Side chain replacements in a minibinder for a DUF1993 protein

The surface this binder covers is made of several helices and an adjoining strand, with nonpolar side chains lying among polar and charged ones. It belongs to a DUF1993 domain-containing protein from the fungal family Ajellomycetaceae.

Target sequence: MPFSTYDASVGMVLKTLKSLDAILASAEEHAATKNLNVDDYVQAKLYEDMKPLDFQSTFAGLRKQTTDAIASLQKVDPDSVEGKETRLITMGLGPGKTKELSAKDYIVGYSVPNSFFHLQTSYAILRQQGVPLGKRVYIAPFSS

Starting minibinder, 64 residues: MEIEDLDPELQALVRRAREIARRRKAGEVPSSADMRPDPAVRFIVFVMTLNRENVYIPADDDFQ

This is the structural model for those sequences.
Amino acid sequence: MPFSTYDASVGMVLKTLKSLDAILASAEEHAATKNLNVDDYVQAKLYEDMKPLDFQSTFAGLRKQTTDAIASLQKVDPDSVEGKETRLITMGLGPGKTKELSAKDYIVGYSVPNSFFHLQTSYAILRQQGVPLGKRVYIAPFSS
Amino acid sequence: MEIEDLDPELQALVRRAREIARRRKAGEVPSSADMRPDPAVRFIVFVMTLNRENVYIPADDDFQ
Repeated sequence: MPFSTYDASVGMVLKTLKSLDAILASAEEHAATKNLNVDDYVQAKLYEDMKPLDFQSTFAGLRKQTTDAIASLQKVDPDSVEGKETRLITMGLGPGKTKELSAKDYIVGYSVPNSFFHLQTSYAILRQQGVPLGKRVYIAPFSS
Repeated sequence: MEIEDLDPELQALVRRAREIARRRKAGEVPSSADMRPDPAVRFIVFVMTLNRENVYIPADDDFQ
């Protein structure tokens, strides 16, 4: 089935954000049921040298940032991305180093994989903290 | 999409990401206090870039 550039970019990122929102909602519900402080989740790490779920905000702030990003991306006009697949952008690779690549290569090779990495890492942290997550809550927003 | 269309908190995050990008494009060495933006913020900057002549999107190392 053909996907538009919008579906492959904005559409996929939206679904990852909706999945993130769903797992955060599950974590909040679990914390309420167990009388846990949701802000302890924000500091949790999958491993010692990794970043926590969100280093500088509260759980409520993380939820709001997630829902705000969803709302903003839902307003993106498909014409703002369609036909621009070959436009060149510059991506930073660290101090003084850059890479030029097409918008298509950025979407497929960086932006979408990075969104899933963040989503999966967040899922893993919350699951490790005892939130009773499963694939169903994770996958559901991708089926809609 | 224009920055003014975003909620105020998201506007602040986008402005910070653009400032970091400008500094790094100029060759400045990142400090430990430089936060890389969320994947969502970075993607919003990308979408805005496609509709302007802006060129630079910073690396996303801070989320690992």

The binder lays its second helix against the target's helices and pairs a short strand with the backbone of target Thr90 and Gly92. All structures and effects on binding here are computational predictions, not measurements. Each trial makes replacements in the incumbent, the best design so far, and is compared with it.

Taken together, p.Asn51Gly and p.Gln64Phe appear to leave predicted binding about the same. Binder Asn51 hydrogen bonds to target Lys84 and the Ser80 backbone, and glycine gives up both bonds. Position 64 only grazes the target with either side chain. The bonds may be dispensable, and the starting design stays.

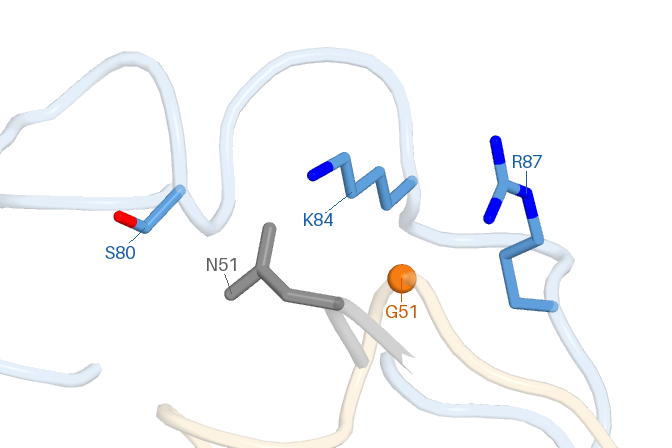
The p.Asn51Gly site, with the old side chain in gray, the new residue in orange and target Ser80, Lys84 and Arg87 in blue. Here and below, any dashes link polar atoms that lie close in one sampled model; the text counts only contacts that most of the models share.

Next is the p.Phe46Trp variant, whose predicted binding is weaker than the incumbent's. Phe46, on the binder's second helix, nestles among target Ile89, Ala103, Tyr106 and Ile107. With tryptophan the binder cannot be placed reliably, which suggests that the larger ring does not fit this pocket.

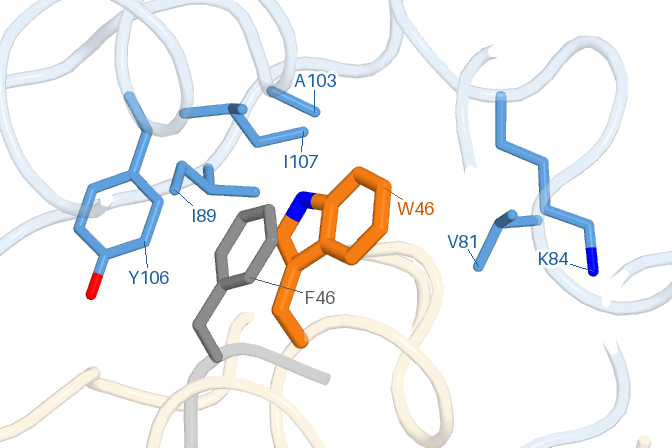
The p.Phe46Trp replacement among target Ile89, Ala103, Tyr106 and Ile107.

For p.Phe43Tyr with p.Ile57Arg, the computed verdict is an impaired binder. Binder Phe43 rests on target Ser9, Val10, Val13 and Leu73, while Ile57, on the binder's strand, meets target Ile89 and Tyr106. The variant's pose is uncertain. Burying a hydroxyl or a charge in these largely nonpolar sites could be costly, but neither replacement is tested alone.

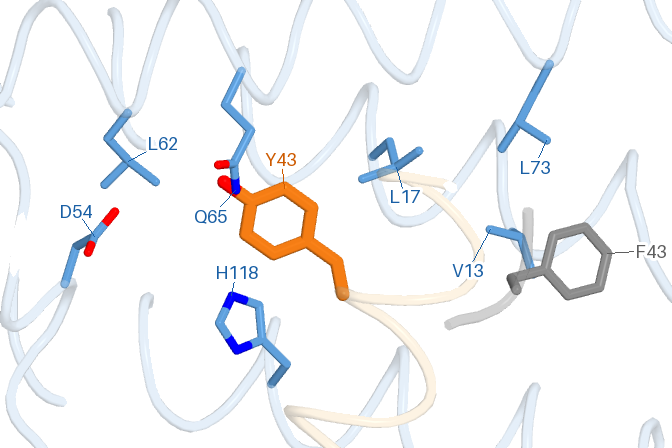
The p.Phe43Tyr replacement, laid onto the earlier pose, with target Val13, Leu17, Gln65 and Leu73.

The pair p.Asp7Pro and p.Ser32Asp is predicted to improve binding greatly. Asp7, in a binder loop, sits against the similarly charged target Asp68, and proline keeps that contact without the charge. Binder Glu9 also leaves Asp68, losing its salt bridge to target Lys64, while binder Met1 and Phe63 gain packing. Position 32 makes no lasting contact either way, so relief of repulsion is the likelier cause, though it is not isolated. Both replacements carry forward.

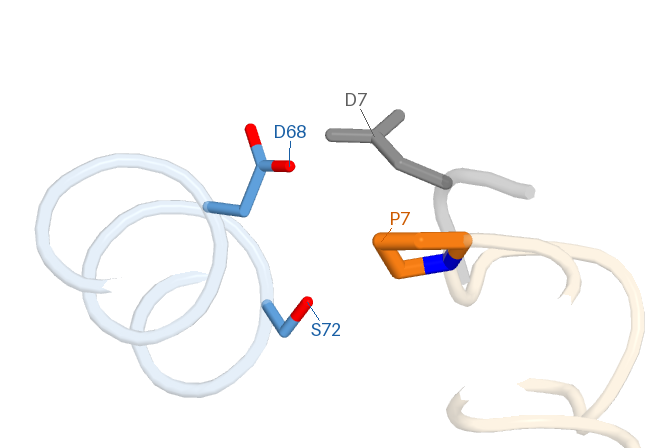
The p.Asp7Pro replacement beside target Asp68 and Ser72.

Taken together, p.Arg36Lys and p.Phe46Ala appear to strongly disfavor modelled binding. Binder Arg36 has no stable partner in the incumbent, whereas alanine at 46 removes the ring lying against target Ile89, Ala103, Tyr106 and Ile107. No dependable pose emerges. An emptied pocket is a plausible cause, although the lysine may contribute.

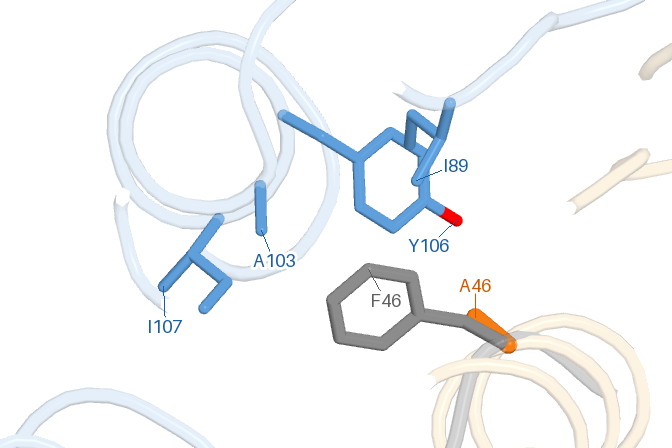
The p.Phe46Ala replacement with target Ile89, Ala103, Tyr106 and Ile107.

The p.Asp38Thr variant has stronger predicted binding than the incumbent. Asp38, just before the binder's second helix, only brushes target Gln65, while threonine both packs against it and hydrogen bonds to it. A short side chain with a hydroxyl and a methyl seems well matched to that glutamine. Binder Glu9 also regains its salt bridge, and this variant becomes the incumbent.

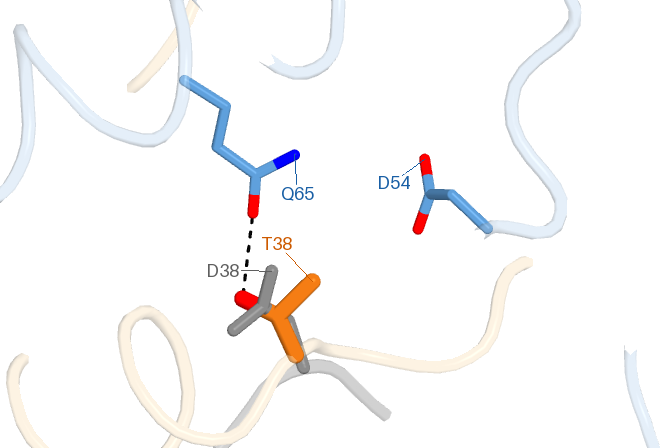
The p.Asp38Thr replacement near target Asp54 and Gln65.

For p.Thr38Tyr, the computed verdict is a poorer binder. Tyrosine lies against target Leu62 and Gln65, but the hydrogen bond disappears, as does the contact between binder Pro39 and target Ser115. The ring may nudge the start of the helix out of place. Threonine stays.

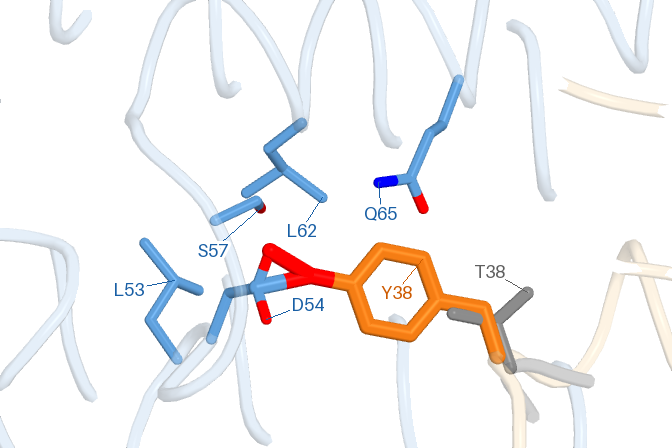
The p.Thr38Tyr replacement near target Asp54, Leu62 and Gln65.

Combining p.Asn51Ile and p.Gln64His is expected to impair binding severely. Binder Asn51 hydrogen bonds to target Lys84; isoleucine bonds to it through the backbone and leans on target Ser80. His64 loses glutamine's faint contact with target Lys51, and contacts near the binder's N terminus shift. Since glycine was tolerated at 51, a branched side chain may strain this loop, but histidine's part cannot be separated.

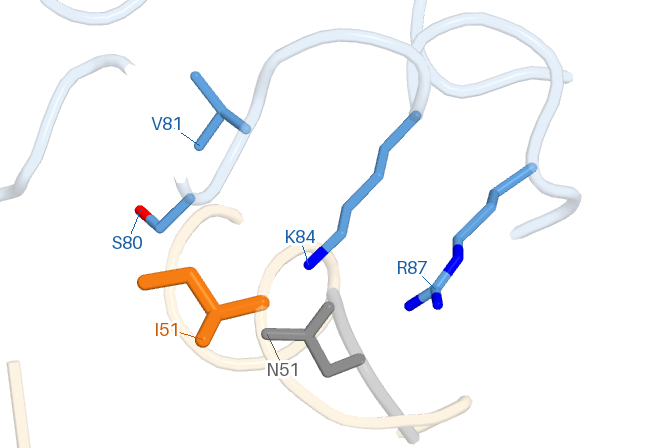
The p.Asn51Ile replacement with target Ser80, Val81, Lys84 and Arg87.

As a pair, p.Phe43Trp and p.Arg52Trp appear to disfavor predicted binding heavily. Binder Phe43 is seated against the target's helices, whereas Arg52, in a binder loop, has no consistent contact. The variant cannot be positioned with confidence. Crowding at 43 is a reasonable guess, though either tryptophan could be responsible.

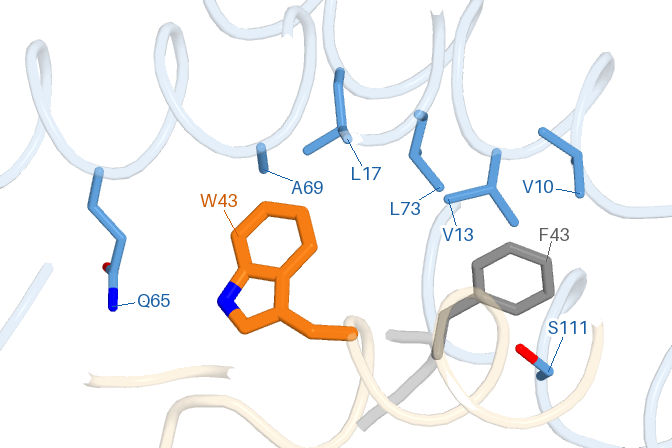
The p.Phe43Trp replacement among target Val10, Val13, Leu17 and Leu73.

With p.Glu9Asp, modelled binding is on par with the incumbent's. The shorter acid, on the binder's first helix, keeps the salt bridge to target Lys64 and no longer lies close to target Asp68. That tidier arrangement of charges brings no clear gain, so Glu9 remains.

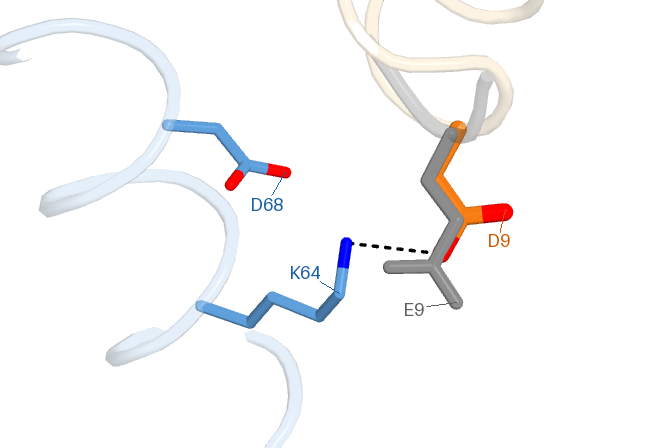
The p.Glu9Asp replacement with target Lys64 and Asp68.

For p.Gly27Ser with p.Tyr56Arg, the predicted verdict is a much poorer binder. Tyr56, on the binder's strand, covers target Thr90, Met91, Gly92 and Thr98, of which arginine keeps only the threonines. Position 27 skims target Gly96 before and after. Losing the flat ring may matter, but so may losing the flexible glycine.

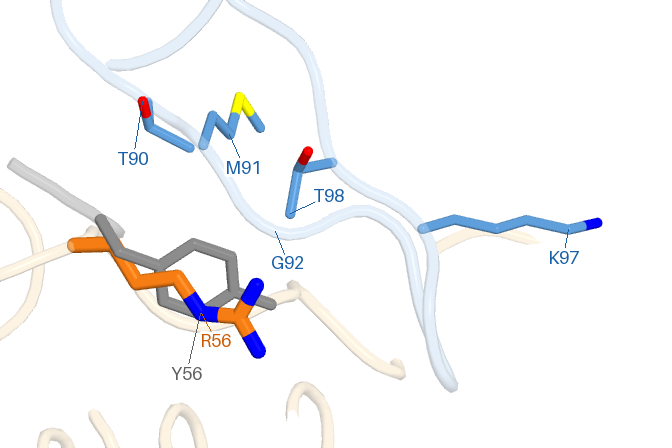
The p.Tyr56Arg replacement with target Thr90, Met91, Gly92 and Thr98.

The replacement p.Val55Thr probably makes no difference to computed binding. Binder Val55 only lightly touches target Thr90, and threonine is similarly loose against target Leu88 and Thr90. Both side chains are beta-branched and suit a strand, which may explain the tolerance. Valine is retained.

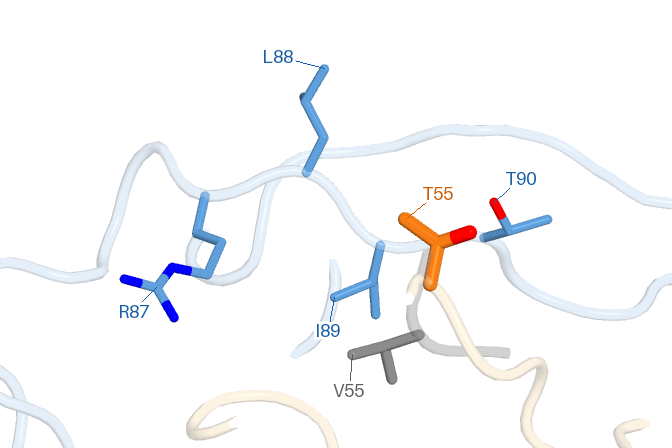
The p.Val55Thr replacement beside target Leu88, Ile89 and Thr90.

Taken on its own, p.Gly27Val appears to sharply disfavor predicted binding. Binder Gly27 has only glancing contact with target Pro95 and Gly96, yet valine leaves the pose unresolved. The contacts do not explain so large a loss. The loop may need a backbone shape that glycine allows, or lack room for valine.

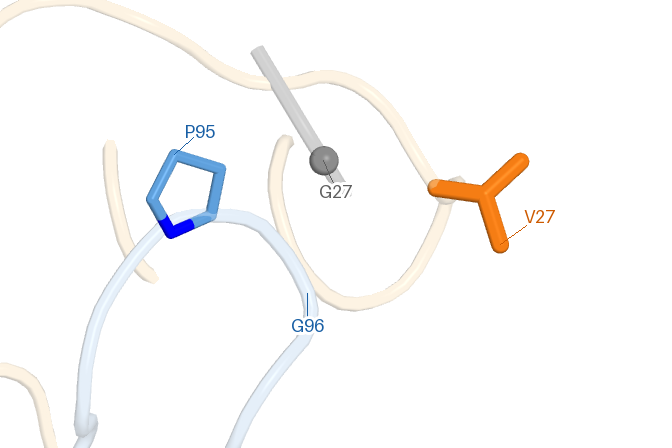
The p.Gly27Val replacement, laid onto the earlier pose, beside target Pro95 and Gly96.

The variant carrying p.Val55Pro and p.Gln64Phe is predicted to bind about as well as the incumbent. Both positions start with marginal contacts. Binder Pro55 now meets target Ile89 and pairs with the Thr90 backbone, while binder Phe64 reaches target Phe117 and Thr121. The added contact brings no evident benefit, and neither replacement is kept.

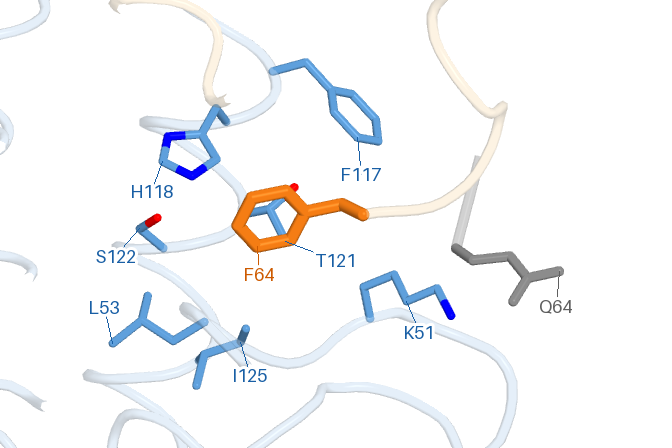
The p.Gln64Phe replacement, with the old binder laid onto the new pose, near target Lys51, Phe117 and Thr121.

For p.Val41Gln, the computed verdict is an improved binder. This position on the binder's second helix hardly reaches target Gln65 with either side chain, so local contacts do not explain the gain. Elsewhere, binder Leu50 gains target Ala103, binder Met1 shifts to target Lys75 and Val76, and binder Glu9 loses its salt bridge. The binder may be settling a little differently, and the replacement carries forward.

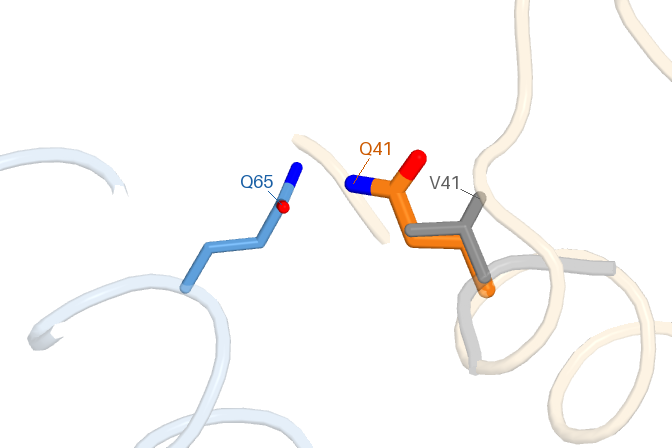
The p.Val41Gln replacement near target Gln65.

The replacement p.Tyr56Glu is expected to impair binding greatly. Binder Tyr56 lies across target Thr90 and Gly92, while glutamate holds only Thr90. Backbone hydrogen bonds from binder Arg52 to target Arg87 and from binder Asp61 to target Lys51 also vanish, though other contacts form. As with arginine, a flexible charged side chain seems a poor substitute for a ring on this strand.

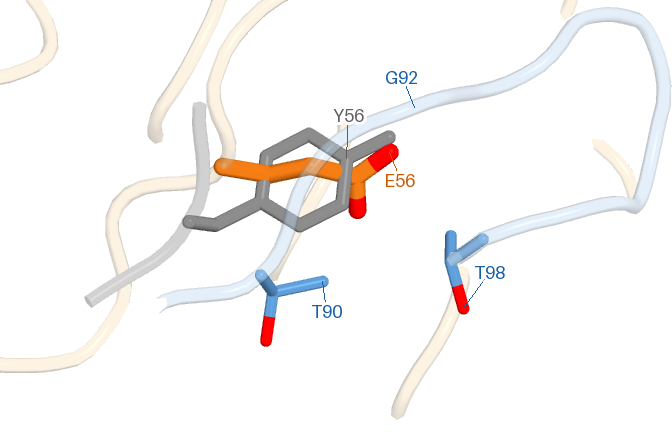
The p.Tyr56Glu replacement with target Thr90, Gly92 and Thr98.

The best design overall combines p.Asp7Pro, p.Ser32Asp, p.Asp38Thr and p.Val41Gln. It ranks far above the start in predicted binding, with a confidently modelled interface.

Final sequence: MEIEDLPPELQALVRRAREIARRRKAGEVPSDADMRPTPAQRFIVFVMTLNRENVYIPADDDFQ

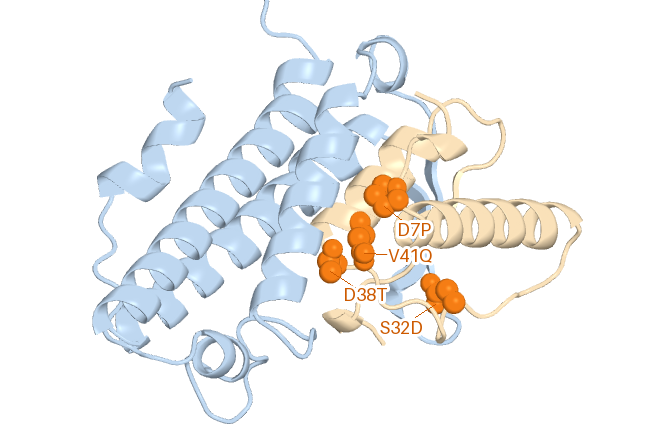
The final complex, with the target in pale blue, the binder in pale orange and side chains that differ from the start as orange spheres.

For this target, the predictions favor a nonpolar helix face next to a paired strand. On the binder's helix, they favor phenylalanine at 43, against target Val10, Val13 and Leu73, and at 46, against target Ile89, Ala103, Tyr106 and Ile107. On the binder's strand, they favor aromatic Tyr56 and nonpolar Ile57, with backbone hydrogen bonds to target Thr90 and Gly92. Around this core, the preferred binder has an uncharged proline at 7 facing target Asp68, a small hydrogen-bonding threonine at 38 facing target Gln65, glutamine at 41 and glycine at 27.

The clearest things to avoid in the binder are tryptophan at 46, tyrosine at 38, glutamate at 56 and valine at 27. Paired trials also warn, less directly, against enlarging Phe43, shrinking Phe46, or placing arginine at 56 or 57 or isoleucine at 51. Binder positions 9, 55 and 64 tolerate some variation, but extra contact there does not by itself improve predicted binding.